# Fitting an antibody to an HMA domain

How does an antibody grip a surface where greasy side chains sit among polar groups and exposed backbone? Covering leucine or methionine sheds water favorably, but burying a polar group is costly unless it finds a partner. That was the problem posed by the helix, strands and loops of this site on an HMA domain-containing protein from a Nitrospirota bacterium. All the structures and binding outcomes here were computed, and none was measured.

The target: MALTVGLAVFQPAGASHAAMERVPVMLTGPGCDTHENELSKALLTLQGVNAAHFHRIPDHVLVDITVGMITPEELVQHLNTAATSWQCRAEIMQSCITAPPAPQTRKDAP

The starting antibody Fv: VH: EVQLVESGGGLVQPGGSLRLSCAASGFTLSDYLMHWVRQAPGKGLEWVAVVLPSVDLINYADSVKGRFTISADTSKNTAYLQMNSLRAEDTAVYYCSRLDPERGLELDYWGQGTLVTVSS VL: DIQMTQSPSSLSASVGDRVTITCRASQDISGPVAWYQQKPGKAPKLLIYSTDILESGVPSRFSGSRSGTDFTLTISSLQPEDFATYYCQQSLGLLGPWTFGQGTKVEIK

Numbering runs sequentially along each chain. H: and L: mark the antibody's heavy and light chains, and target residues have no prefix. A script chose the substitutions, and each round was built on and compared with the current lead, initially the starting design.

## Round 1: G to S at position H:26, D to A at position H:100

The predicted effect of this pair was strongly negative, leaving no reliable pose. H:G26, in CDR-H1, had only grazed D108, A109 and P110, while H:D100, in CDR-H3, had no steady target contact. Lost contacts explained little, though either residue may have supported its loop's shape.

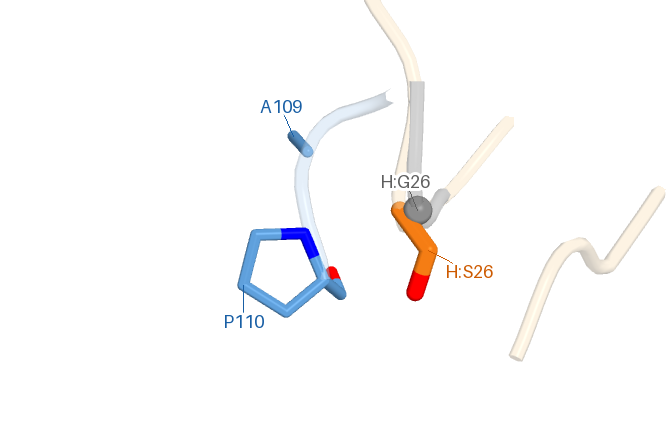
G to S at position H:26, overlaid on the earlier pose near A109 and P110, with the old side chain gray, the new one orange and target residues blue. These views use one predicted model apiece and draw its polar contacts as dashes; the description keeps to bonds found in a majority of the models.

## Round 2: D to Q at position H:100, R to L at position H:103

These CDR-H3 substitutions had a strongly negative predicted effect. The model could no longer place the antibody confidently, although H:R103 had merely brushed A51. Both rounds that removed H:D100 lost the pose, suggesting a structural role, but neither isolated it.

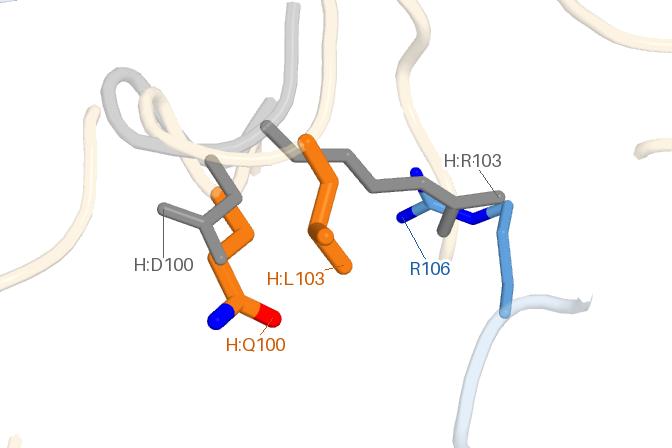
D to Q at position H:100 and R to L at position H:103, with target R106.

## Round 3: E to D at position H:102, L to I at position L:94

For this pair, the predicted effect was sharply negative, with no dependable pose. H:E102 had packed against H53 and made a backbone hydrogen bond to it, and L:L94, in CDR-L3, had rested on L44 and N50. Aspartate keeps the charge but shortens the reach, while isoleucine branches nearer the backbone. Either could have spoiled the fit.

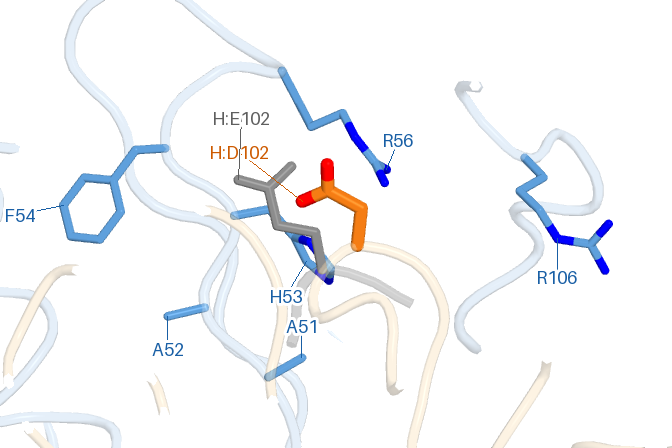
E to D at position H:102, beside A51, A52, H53, F54, R56 and R106.

## Round 4: E to L at position H:102

Alone, this substitution had a strongly negative predicted effect. No trustworthy pose survived. Leucine retains a backbone capable of hydrogen bonding, so the glutamate side chain probably mattered, its length and polar tip suiting the surroundings of H53.

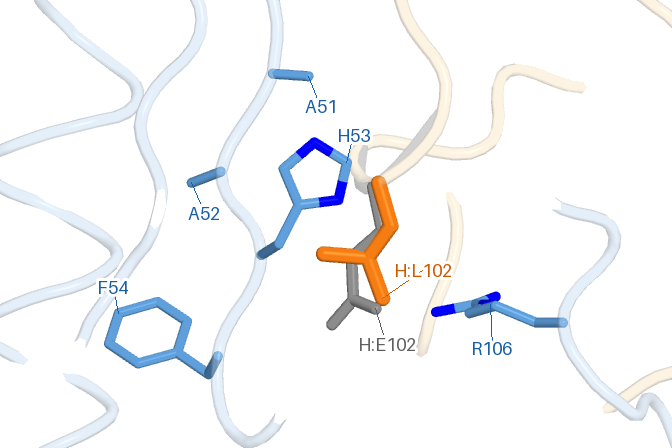
E to L at position H:102, overlaid on the earlier pose near A51, A52, H53, F54 and R106.

## Round 5: Y to F at position H:32, Y to K at position L:49

The predicted effect was again strongly negative, and the pose became uncertain. H:Y32 had hydrogen-bonded to D108, and the framework residue L:Y49 had packed on P103. Phenylalanine lacks the hydroxyl and lysine lacks the ring, but their contributions could not be separated.

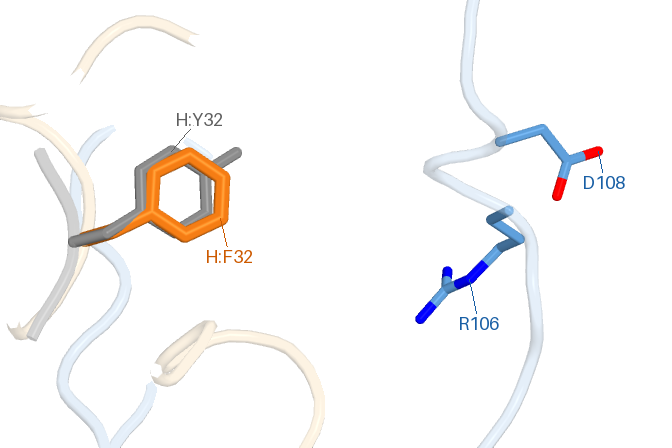
Y to F at position H:32, with R106 and D108.

## Round 6: S to V at position L:30

Here the predicted effect was essentially neutral, so the starting design remained the current lead. In CDR-L1, serine had skimmed A18 and T66, whereas valine skimmed only T66. Elsewhere, L:G96 gained a backbone hydrogen bond to Q47 and L:Y49 left P103, changes that may have offset each other.

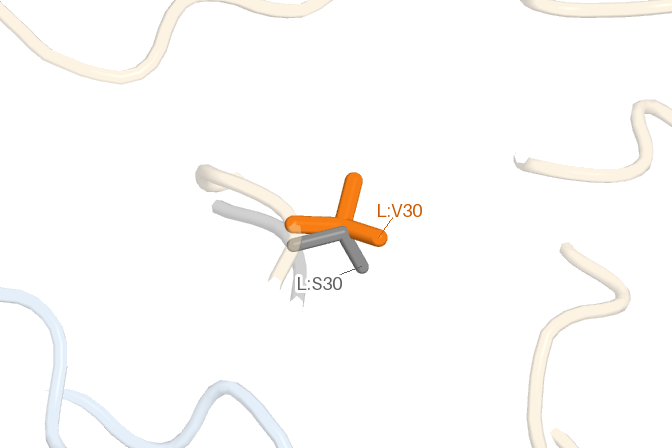
S to V at position L:30, with the old binder overlaid on the new pose and no target residue close enough to draw.

## Round 7: V to L at position H:55, L to P at position L:94

Together these had a clearly positive predicted effect, and both entered the current lead. In CDR-H2, valine had packed only on N37, but the longer leucine also reached S40 and K41 along the helix. Proline made lighter contact than L:L94 had, just grazing L44, V49 and N50.

The pose shifted, bringing H:P101 onto L44 and taking L:Y49 off P103. Better helix coverage and a stiffer CDR-L3 were both plausible explanations.

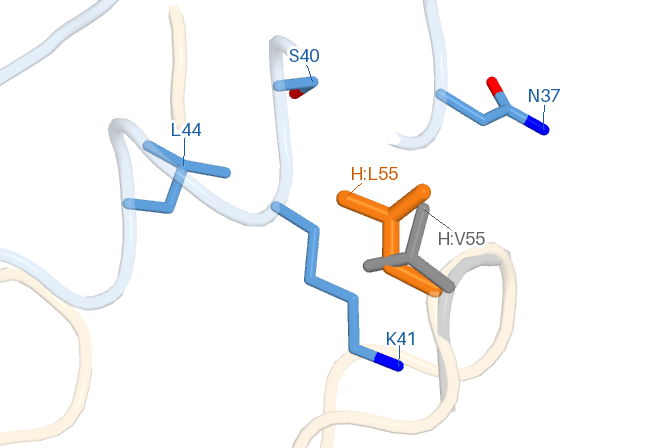
V to L at position H:55, with the old binder overlaid on the new pose beside N37, S40, K41 and L44.

## Round 8: E to L at position H:102, S to L at position L:30

The predicted effect of the two leucines was negative. H:L102 scarcely reached A52 and H53, giving up glutamate's packing and hydrogen bond, while L:L30 only brushed A19 and T66. In the shifted pose, L:P94 settled on N50 and L:P32 left it. H:P101 lost both its L44 packing and its backbone bond to A52. As in round 4, removing the glutamate plausibly unsettled CDR-H3.

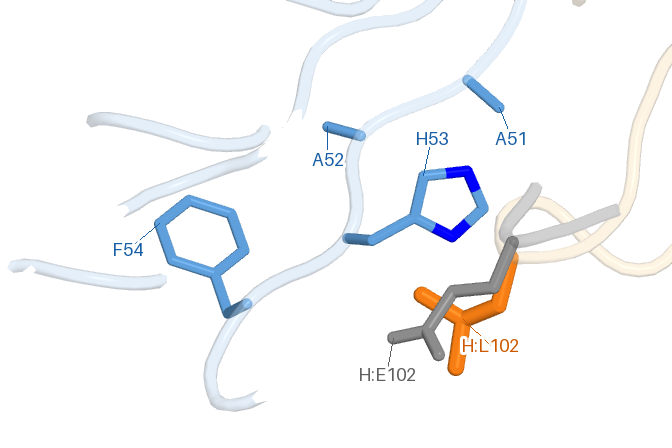
E to L at position H:102, next to A51, A52, H53 and F54.

## Round 9: S to V at position L:30

This time the substitution's predicted effect was positive, and it joined the current lead. The pose moved, yet valine grazed T66 just as serine had, so the contacts did not explain the gain. Compared with round 6, the result showed that a substitution's value can depend on the rest of the design.

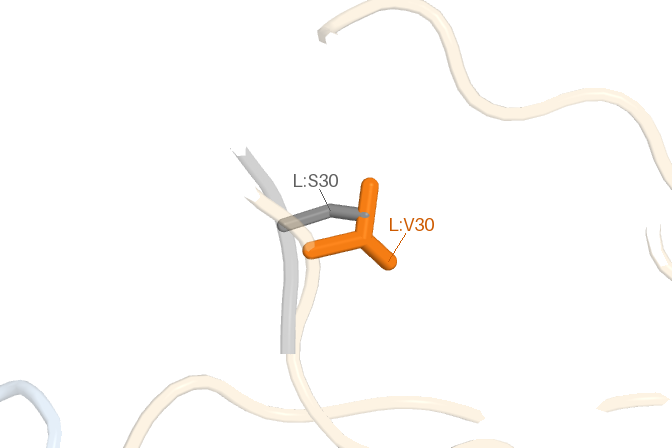
S to V at position L:30, with no target residue close enough to draw.

## Round 10: L to Q at position H:99, G to P at position L:31

A positive predicted effect carried both substitutions into the current lead. Neither residue at H:99 contacted the target steadily. L:G31 had only skimmed T66, whereas proline packed on M69, offering a nonpolar ring to methionine and perhaps stiffening CDR-L1.

As the pose adjusted, H:E102 gained packing on H53 and L:L92 on Q47, while L:P32 lost its packing on N50. Proline had the more visible role, but an indirect contribution from glutamine remained possible.

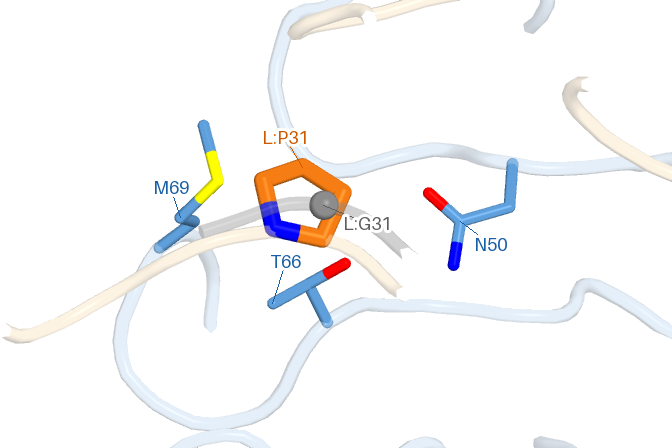
G to P at position L:31, with the old binder overlaid on the new pose near N50, T66 and M69.

## Round 11: L to F at position H:55, P to R at position H:101

This combination's predicted effect was strongly negative. Phenylalanine kept leucine's helix contacts, including a backbone hydrogen bond to K41, and added L44. However, the pose shifted, and arginine merely brushed N50, A51 and A52, without proline's L44 packing or backbone bond to A52. A flexible, charged side chain probably suited that spot poorly.

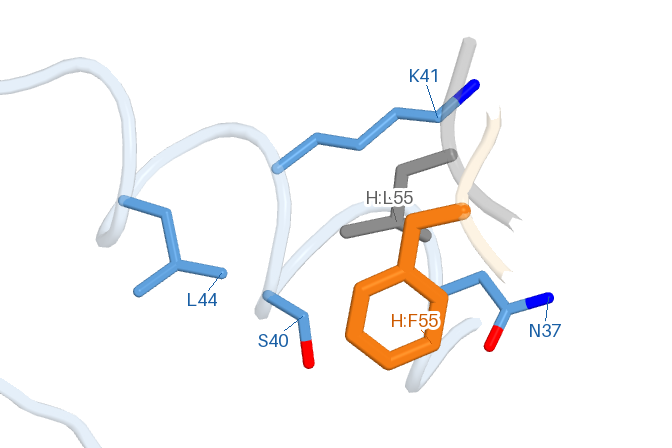
L to F at position H:55, against N37, S40, K41 and L44.

## Round 12: P to E at position L:32, I to K at position L:53

Introducing these charges had a sharply negative predicted effect. L:P32 had lightly touched M20, N50 and T66, but glutamate grazed only M20. In CDR-L2, L:I53 had packed on P103, while lysine found no steady partner. L:P94 gained N50 in the altered pose, but L:I29 left G68 and M69, and L:P31 also left M69. Charge may have been a poor match for these largely nonpolar contacts.

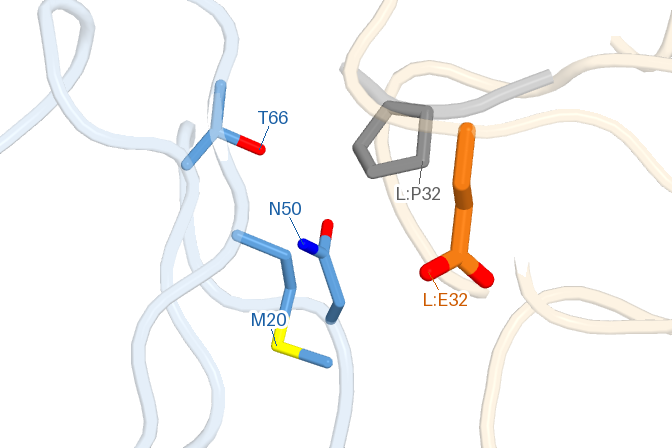
P to E at position L:32, near M20, N50 and T66.

## Round 13: P to L at position L:94, L to I at position L:95

For these neighbors, the predicted effect was negative. L:L94 kept proline's L44 contact, adding N50 and a backbone bond with V49, and isoleucine packed on T45 as leucine had. The pose shifted, and H:E102 gained a hydrogen bond to H53 and a salt bridge with R56.

Along the helix, though, H:L55 lost its K41 packing, H:L57 traded T45 for L44, and H:P101 left L44. The new polar bonds apparently did not compensate for that rearrangement.

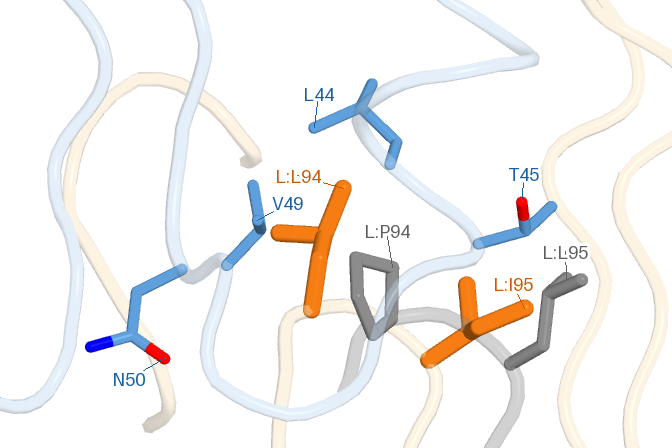
P to L at position L:94 and L to I at position L:95, with L44, T45, V49 and N50.

## Round 14: L to F at position H:55, D to A at position L:28

The predicted effect came out negative. Phenylalanine still covered N37, S40 and K41, but the backbone hydrogen bond to K41 disappeared. Neither residue at L:28 had steady target contact. Because that bond survived with phenylalanine in round 11, its loss could not simply be blamed on the ring.

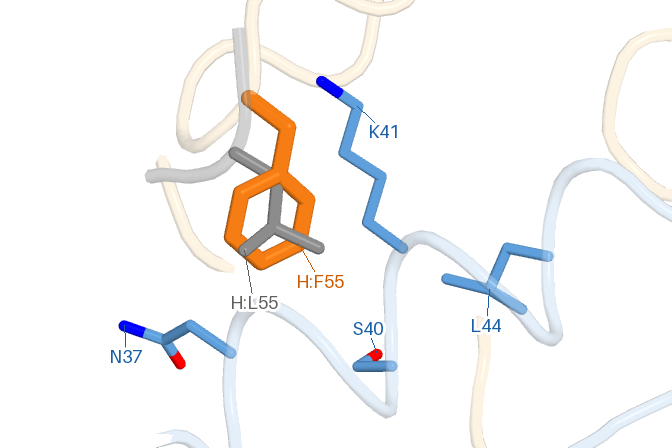
L to F at position H:55, alongside N37, S40, K41 and L44.

## Round 15: L to V at position H:55, L to P at position H:105

These substitutions produced a strongly negative predicted effect, with a shifted pose. Valine kept N37 and K41 but lost the S40 packing and the backbone bond to K41. H:P105 packed on N50 as leucine had, although its constrained backbone might have strained CDR-H3.

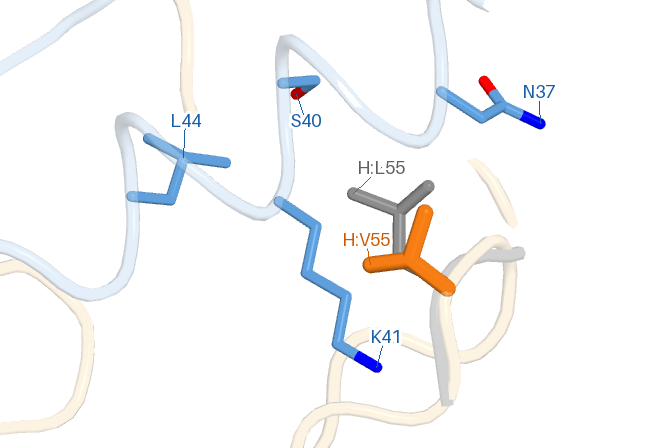
L to V at position H:55, facing N37, S40, K41 and L44.

## What this target wants from a binder

The best design came from round 10 and carried H:L55, H:Q99, L:V30, L:P31 and L:P94. Its modelled interface was confident, and it was predicted to be far better than the start.

The final design: VH: EVQLVESGGGLVQPGGSLRLSCAASGFTLSDYLMHWVRQAPGKGLEWVAVVLPSLDLINYADSVKGRFTISADTSKNTAYLQMNSLRAEDTAVYYCSRQDPERGLELDYWGQGTLVTVSS VL: DIQMTQSPSSLSASVGDRVTITCRASQDIVPPVAWYQQKPGKAPKLLIYSTDILESGVPSRFSGSRSGTDFTLTISSLQPEDFATYYCQQSLGPLGPWTFGQGTKVEIK

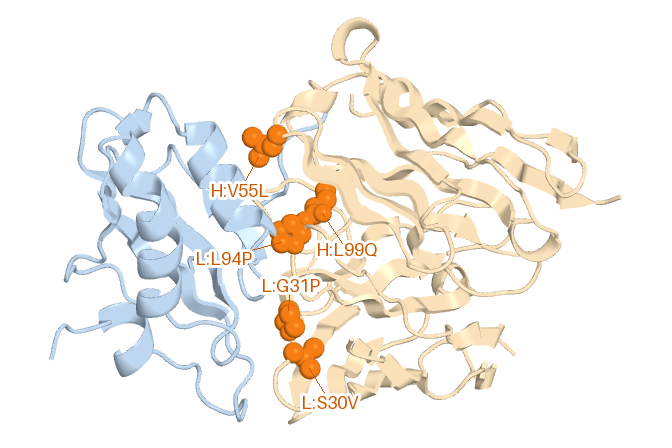
The whole final complex, with the target pale blue, the binder pale orange and side chains that differ from the start as orange spheres.

The predictions favored medium-sized aliphatic residues and prolines along the helix: H:L55 on N37, S40 and K41, H:L57 on K41 and T45, H:P101 and L:P94 on L44, and L:L95 on T45. Leucine appeared the best size at H:55, though it was never tested alone.

At the strand, they favored H:P101's backbone bond with A52 and a long, polar glutamate at H:102 against H53, with H:L105 covering N50. The target's loops took nonpolar partners: L:I29, L:P31 and L:L92 around M69, and L:I53 on P103. L:L92 also made a backbone bond with G48.

The clearest thing to avoid was leucine at H:102. Paired substitutions also cautioned against charges at H:101, L:32 and L:53, and against replacing H:D100. Extra contacts earned no predicted benefit when the existing helix packing was disrupted along the way.